Mutations in a minibinder against an Actinomycetes ester cyclase

The target is an ester cyclase from Actinomycetes, or possibly one domain of it: MKEIAMTDTISTVPVAEPGSLDLAFALDWYQRWLDAWNSHEPDRLKELVTDDFALQTPTTLMTGVLARGPQGASDYMRFVVTAYPDLMWEMIAPPMFRLDVRQAAYTWRGTGHFTGVLEPGAIPGTGNAFRFEGLEVFSFRGERVCALNAVYDLATLNRQTGVYQAARAARGRP

The starting design is a 73-residue minibinder: SEAARRERKRLLRQLLRMIAGADRKESRKITKAFMKKYPHAVNTHFQRIVLVFLMAKTDGLVRTAEEYEAFRA

Here is the predicted structure of the unmutated complex.
């Protein structure tokens, strides 16, 4: 019987480049990332991520969705904007850097309304407005990101959207 | 039929109990295997309940399938 090898586990985690990250690059790159998200065109993320890109957010943890590579990034945005069609993001503070690894942490604010449909389960939108803030860490390889890890208060977002009330109202449907 | 509805409800409760104590990675594995084993039980209602349970668990609102039943009532 094969035991789980450490190399198998490690091989699924993207590795960021050693070195430092330039501030001008980090600001320009993140603006391109936000522009892509704010366009609501999922395929625009594909050129910003590496082939082995891995994304983890409270939302991916909640849904269990694995967002891997350019197609995974595109699918993740499509999932998000299907629920929140008017979602807009902005950077709210300058980025923070690791000194020895090309990583940057960005703080942001997201705003919008729950007017779409939250999948899976077809939970209909409430029309409720939401506003929340968070932090995300990007790991870079060249001019693309190979890993994103985000932290935000998902419980607050879910209360603002009224998703639990929407889910309760929908439970009697086929 | 009524029997089929009761069976799907039983299977859903079984799944929620199985994933209640699991972390994200293990919950995904358990849910995927369960849906493959019982494809007849998977519909929009099933997927909604699983999503909302995991969401409520992540939000710290429930810990067990039984707490979730009270939460959604």
């Amino acid at each position: 019987m094969k035991e789980i090898a450490m190399t198998d586990t490690i091989s699924t985690v993207p590795v960021a480049e050693p070195g430092s990250l330039d501030l001008a690059f980090a600001l320009d790159w993140y603006q391109r990332w936000l522009d892509a998200w704010n366009s609501h065109e999922p395929d625009r993320l594909k050129e910003l991520v590496t082939d082995d890109f891995a994304l983890q957010t409270p939302t991916t943890l909640m849904t269990g969705v694995l967002a891997r590579g350019p197609q995974g990034a595109s699918d993740y945005m499509r999932f998000v904007v299907t629920a929140y069609p008017d979602l807009m993001w902005e950077m709210i503070a300058p980025p923070m850097f690791r000194l020895d690894v090309r990583q940057a942490a960005y703080t942001w604010r997201g705003t919008g309304h729950f007017t779409g449909v939250l999948e899976p389960g077809a939970i209909p939108g409430t029309g409720n407005a939401f506003r929340f803030e968070g932090l995300e860490v990007f790991s870079f390889r060249g001019e693309r990101v190979c890993a994103l890890n985000a932290v935000y208060d998902l419980a607050t977002l879910n209360r603002q959207t009224g998703v639990y009330q929407a889910a309760r109202a929908a439970r009697g449907r086929p | 039929s009524e029997a089929a509805r009761r069976e799907r409800k039983r299977l859903l409760r079984q799944l929620l109990r199985m994933i209640a104590g699991a972390d994200r990675k293990e919950s995904r594995k358990i849910t995927k295997a369960f849906m493959k084993k019982y494809p007849h039980a998977v519909n929009t209602h099933f997927q909604r309940i699983v999503l909302v349970f995991l969401m409520a668990k992540t939000d710290g609102l429930v810990r067990t399938a039984e707490e979730y039943e009270a939460f959604r009532a």

All structures and binding effects described here are predicted by computation, not measured in a laboratory.

The first step makes Ala56→Val and Asp59→Phe in the binder's third helix. Both original residues hydrogen-bond to target Tyr164, and Asp59 also bonds to target Asn158 and touches Ala155. Is predicted binding improved or set back relative to the template, the best design so far? It is set back severely, and the template stays. No reliable bound arrangement emerges. Crowding and lost hydrogen bonds are plausible causes, though neither mutation is tested alone.

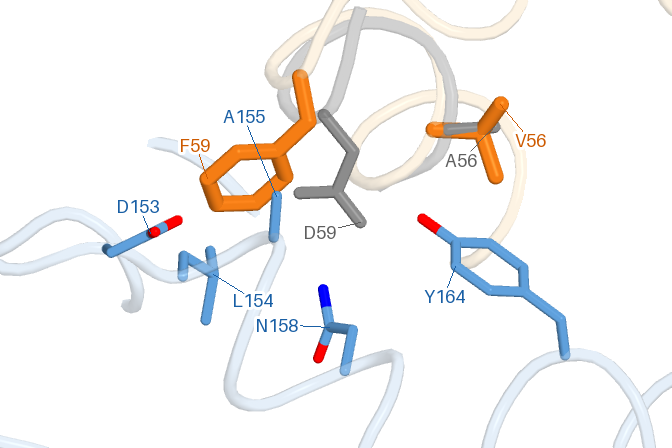
Ala56→Val and Asp59→Phe overlaid on the template's pose, with old side chains gray, new ones orange, and target residues, including Asn158 and Tyr164, blue. In every panel, a dashed line is a polar contact in that particular model; the text counts only contacts that most of the models share.

Suppose Arg72→Met is present in the fourth helix, where the arginine makes a backbone hydrogen bond to target Arg171 but lies near its positive charge. Would this be a poorer binder? No, it is predicted to be a far better one, and it becomes the template. Met72 keeps the bond and rests against target Ala167 and Arg168, probably trading repulsion for nonpolar contact.

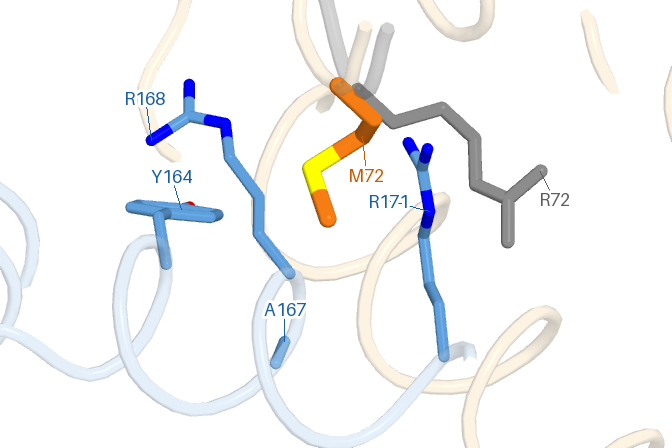
Arg72→Met beside target Ala167, Arg168 and Arg171.

Met55→Arg and Leu61→Gln come together. Binder Met55, in the third helix, touches target Met62, Asn158, Val163 and Tyr164, and binder Leu61, in a loop, meets the same tyrosine. Does the pair leave modelled binding better or worse? Far worse, with no dependable complex. Polar side chains may be costly to bury on this largely hydrophobic patch, but the two effects cannot be separated.

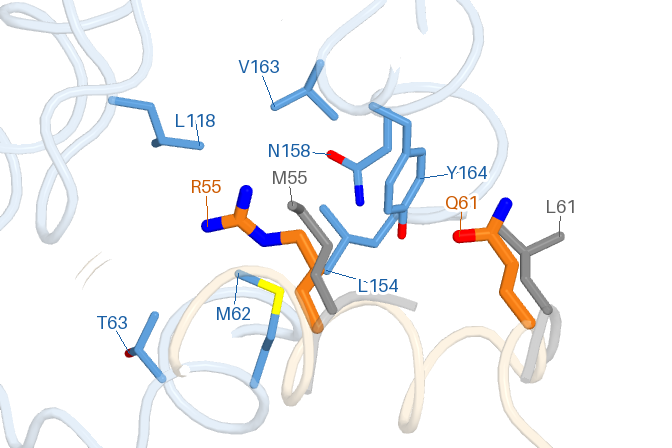
Met55→Arg and Leu61→Gln overlaid on the template's pose near target Met62, Val163 and Tyr164.

Does Met55→Tyr, replacing that same methionine between target Met62 and Tyr164, reduce predicted binding? Yes, sharply. The binder no longer settles into a convincing position, which suggests that a broad, rigid ring cannot fit where the flexible methionine does.

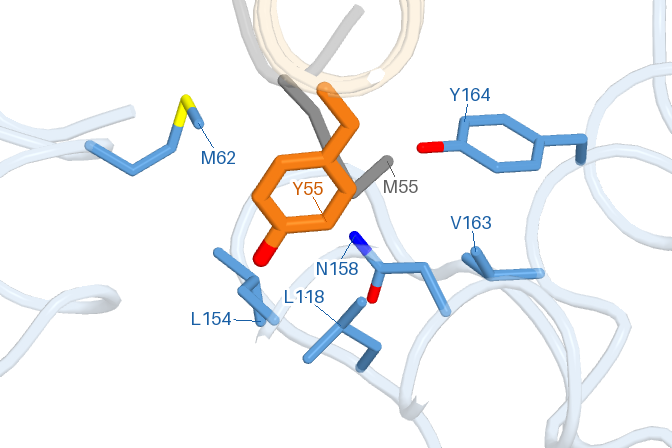
Met55→Tyr among target Met62, Val163 and Tyr164.

Binder Arg28, in the second helix, lies against target Gly64 and hydrogen-bonds to its backbone. Should Arg28→Glu be considered a downgrade? Yes, a predicted downgrade. Glutamate still touches Gly64 but loses the bond, probably because a carboxylate cannot donate a hydrogen bond to a backbone carbonyl.

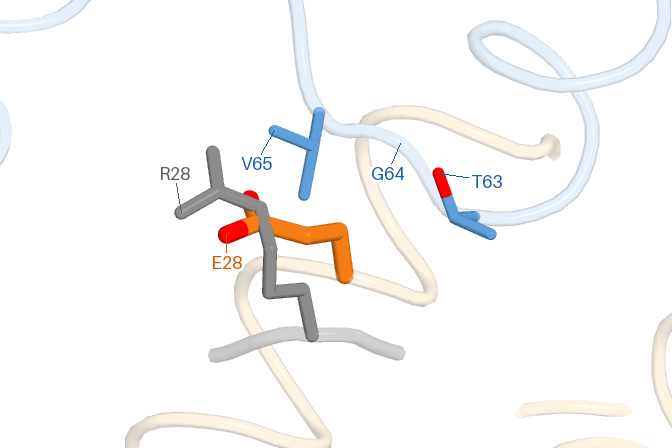
Arg28→Glu beside target Thr63, Gly64 and Val65.

How does Met72→Leu rate, given that the methionine contacts target Ala167, Arg168 and Arg171? Most likely very harmful, as the calculation finds no trustworthy complex. Leucine also avoids the charge repulsion, so being neutral and nonpolar seems insufficient. Methionine's reach and unbranched shape may matter too.

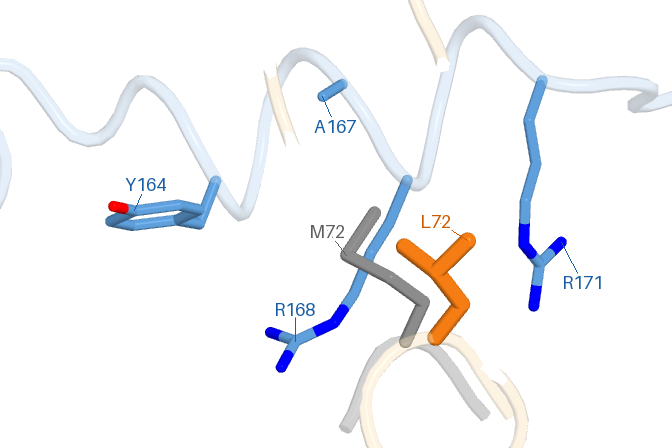
Met72→Leu beside target Ala167, Arg168 and Arg171.

Met55→Asp puts an acid where methionine meets target Met62, Val163 and Tyr164. Is this an improvement or a regression? A large predicted regression, without a well-defined binding mode. Aspartate would offer little nonpolar surface, and its charge would probably have to shed water with little compensation.

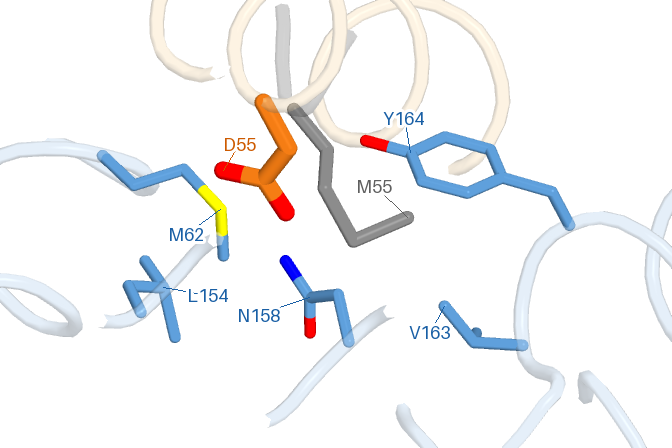
Met55→Asp overlaid on the template's pose near target Met62, Val163 and Tyr164.

Suppose Met55→Asp is combined with Asp59→Ile, replacing both that methionine and the aspartate bonded to target Asn158 and Tyr164. Would binding be poorer? Yes, it is expected to be far poorer. No credible complex appears. Met55→Asp has that effect alone, so this step says little about isoleucine.

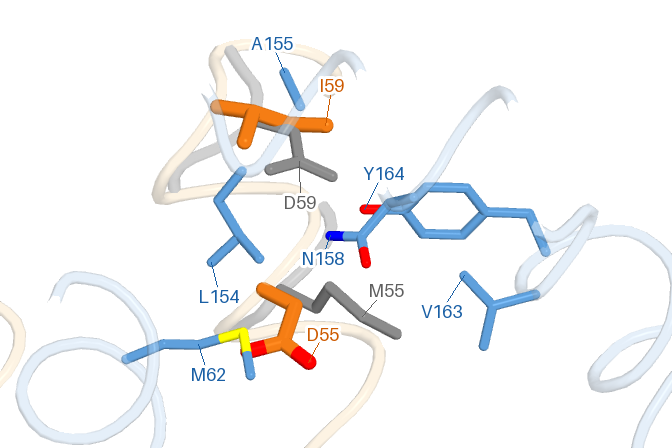
Met55→Asp and Asp59→Ile overlaid on the template's pose near target Met62, Asn158 and Tyr164.

His45→Asp and Thr58→Asn both fall in the third helix. The histidine only grazes target Arg171 and Arg173, and the threonine hardly reaches target Met62. Is computed binding better or worse with the pair? Better, and both join the template. Asp45 touches target Gly172 and hydrogen-bonds to its backbone. Binder Asn58 and Leu51 now rest on target Met62, while binder Met55 loses contact with target Asn158. An acid may suit the arginine-rich loop around Gly172, but either mutation could account for the gain.

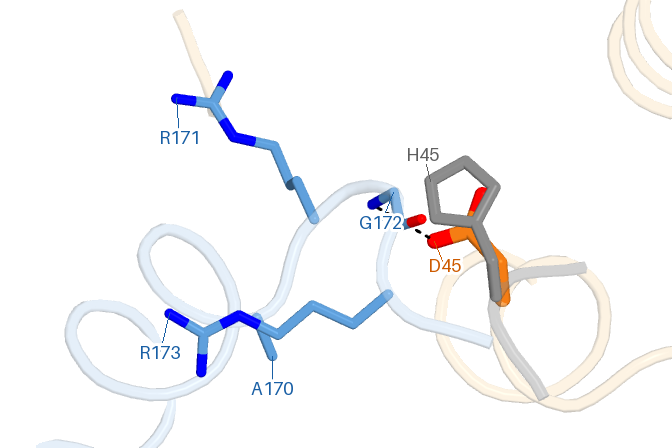
His45→Asp beside target Arg171, Gly172 and Arg173.

In this template, binder Arg28 simply leans on target Gly64. Does Arg28→Ile reduce predicted binding? Yes, greatly, leaving the binder's placement uncertain. A branched hydrophobic side chain may sit poorly against the loop's polar backbone, though so modest a contact does not explain the size of the loss.

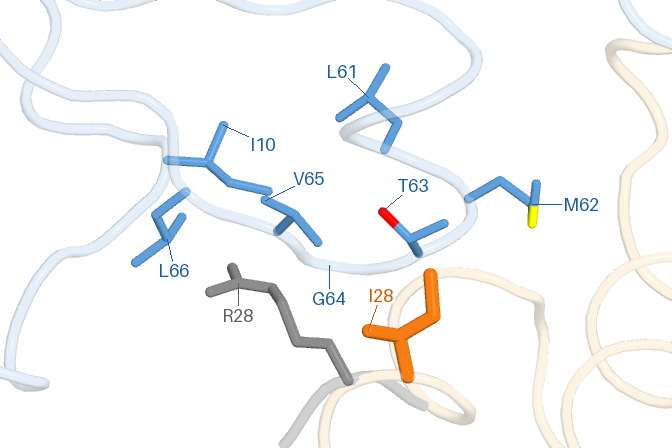
Arg28→Ile overlaid on the template's pose near target Thr63, Gly64 and Val65.

Lys25→Ile accompanies Arg48→Thr. The lysine has no steady target contact, whereas the arginine, in the third helix, touches target Ile123 and hydrogen-bonds to the backbones of Gly121, Ala170 and Arg173. Is the variant a downgrade? Yes, a steep one in the prediction. Thr48 retains only Gly121 and Ile123, and binder Asp45 lets go of target Gly172, although some packing is gained elsewhere. Threonine is probably too short to bridge these target segments, but a contribution from Ile25 cannot be excluded.

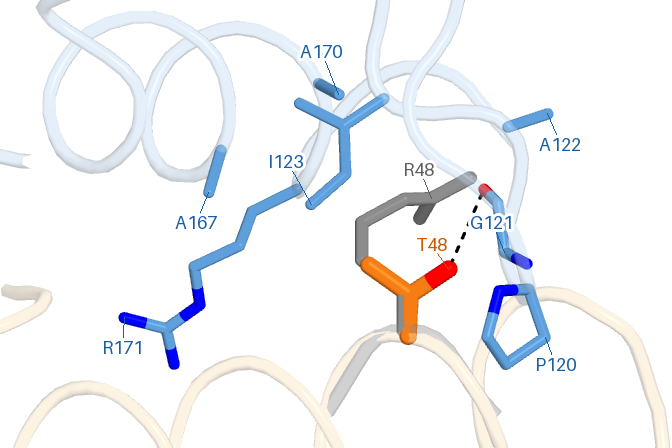
Arg48→Thr among target Gly121, Ile123 and Ala170.

How does Arg28→Asn rate as a change to the residue lying on target Gly64? Most likely neutral: computed binding is about equal, and the template keeps arginine. Asn28 just brushes target Thr7 and Thr63, and binder Leu51 parts from target Met62. Set beside glutamate and isoleucine, this suggests that a polar side chain able to donate hydrogen bonds suffices, even without a positive charge.

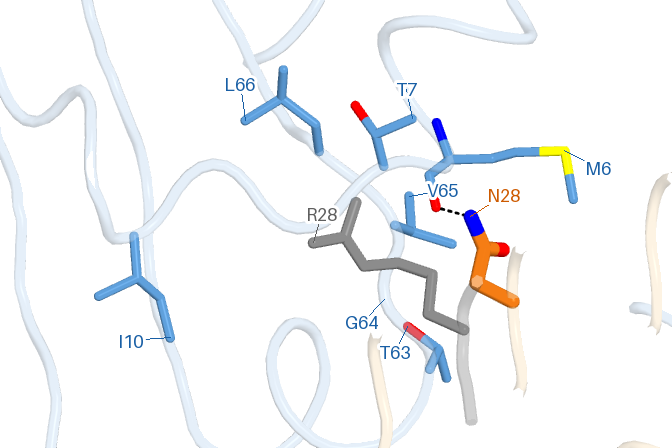
Arg28→Asn near target Thr7, Thr63 and Gly64.

Val52→Leu enlarges a third-helix residue seated against target Tyr164 and Ala167. Is it an improvement or a regression? A large regression in modelled binding. Leucine keeps those contacts and adds target Ile123, but binder Asp45 and Gln47 lose target Gly172 and Pro120, respectively. The extra bulk may push that end of the helix away, so a local gain in contact can cost more elsewhere.

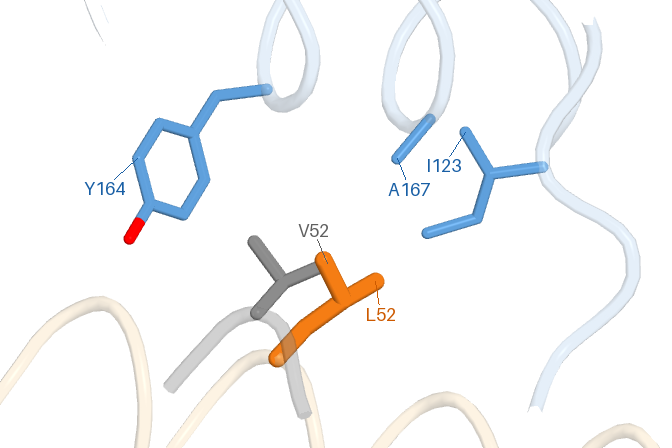
Val52→Leu among target Ile123, Tyr164 and Ala167.

Binder Phe71, in the fourth helix, lies against target Tyr164 and makes a backbone hydrogen bond to Arg168. With Phe71→Val, would this be a poorer binder? Yes, a much poorer one by prediction. Valine scarcely reaches Arg168, and binder Leu51 and Asn58 both lose target Met62. The ring probably braces the binder against Tyr164 in a way valine cannot.

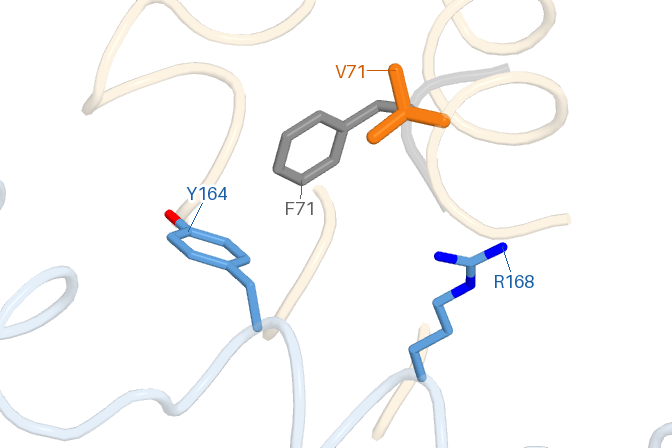
Phe71→Val beside target Tyr164 and Arg168.

Thr44→Ile is paired with Met55→Asn. The threonine touches target Gly121 and Pro174, and the methionine target Met62, Val163 and Tyr164. Is expected binding better or worse? Far worse, with no reliable docking. This resembles the other polar replacements of Met55, although the share due to Ile44 is unknown.

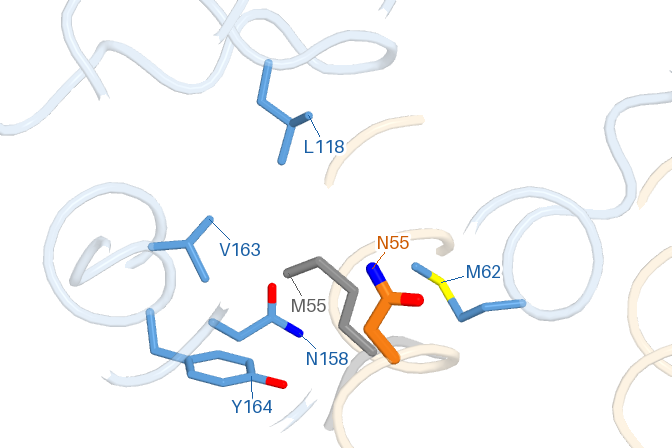
Met55→Asn overlaid on the template's pose near target Met62, Val163 and Tyr164.

Arg24→Gly removes a second-helix side chain that rests on the target's Leu61. Does it reduce binding? No, it is predicted to increase it, and the mutation enters the template. Gly24 lightly skims the target from Leu61 to Gly64, binder Arg28 gains target Val65, and binder Leu51 loses target Met62. Removing bulk may let the helix settle closer to the target's loop.

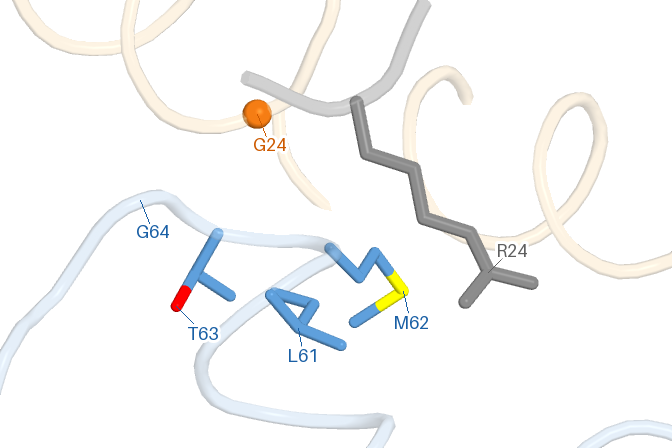
Arg24→Gly beside target Leu61, Met62, Thr63 and Gly64.

Should Met55→Val, which shortens the side chain facing target Met62, Val163 and Tyr164, count as a downgrade? Yes, a predicted downgrade, though less severe than the other changes here. Valine keeps Met62 and Tyr164, backbone hydrogen bond included, and touches target Asn158 but loses Val163. It seems to have suitable chemistry and too little reach.

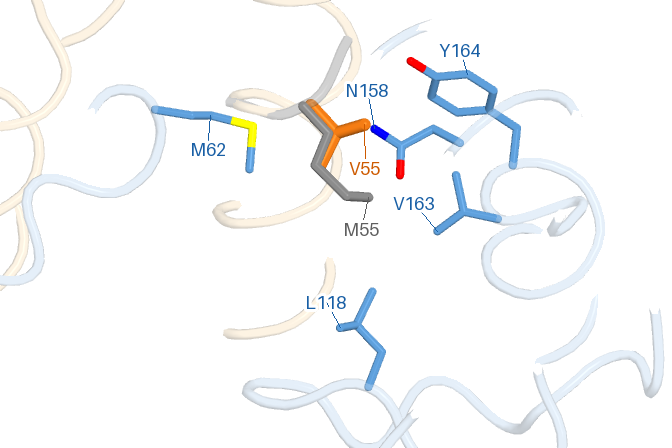
Met55→Val among target Met62, Asn158, Val163 and Tyr164.

How does Arg48→Asp rate, replacing the arginine bonded to the backbones of target Gly121, Ala170 and Arg173? Most likely very harmful to binding, by the computation. Asp48 holds only Gly121, and binder Asp45 and Met72 lose their hydrogen bonds to target Gly172 and Arg171. As with threonine, a short side chain apparently cannot span the site, and a negative charge is a poor match for backbone carbonyls.

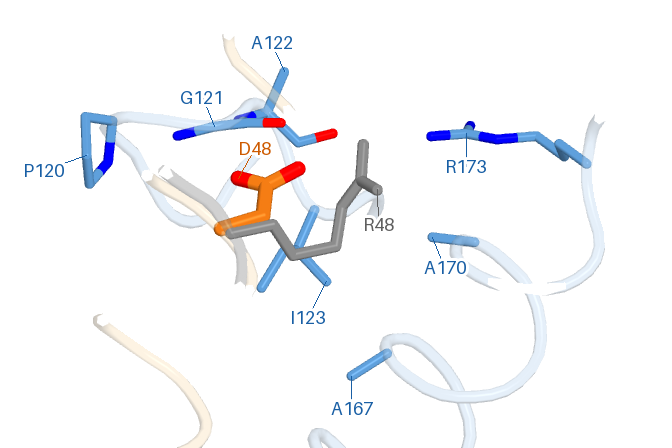
Arg48→Asp among target Gly121, Ala170 and Arg173.

The best design overall carries Arg24→Gly, His45→Asp, Thr58→Asn and Arg72→Met, and is predicted to bind far better than the start: SEAARRERKRLLRQLLRMIAGADGKESRKITKAFMKKYPHAVNTDFQRIVLVFLMAKNDGLVRTAEEYEAFMA

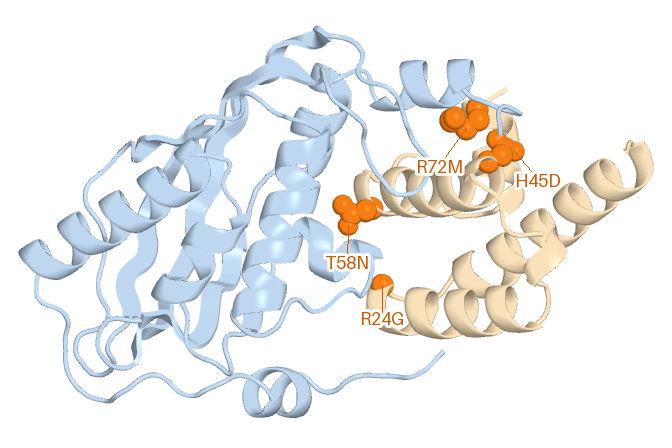
The final complex, with the target pale blue, the binder pale orange and side chains that differ from the start as orange spheres.

The predictions favor a binder whose third and fourth helices fit closely around target Tyr164. On the binder, that means flexible, nonpolar methionines at 55 and 72, a compact valine at 52 and an aromatic ring at 71. Binder Ala56, Asp59 and Leu61 also contact the tyrosine and appear worth keeping, though they are changed only in pairs.

Toward the target's loops, the predictions favor a long hydrogen-bond donor, arginine, at binder position 48, along with Asp45 and Asn58 taken together, glycine at 24, and arginine or asparagine at 28. They disfavor charged, polar or aromatic replacements at 55 and, less strongly, valine there. They also weigh against extra bulk at 52, short side chains at 48 or 71, glutamate or isoleucine at 28, and either leucine or a positive charge at 72, beside target Arg171.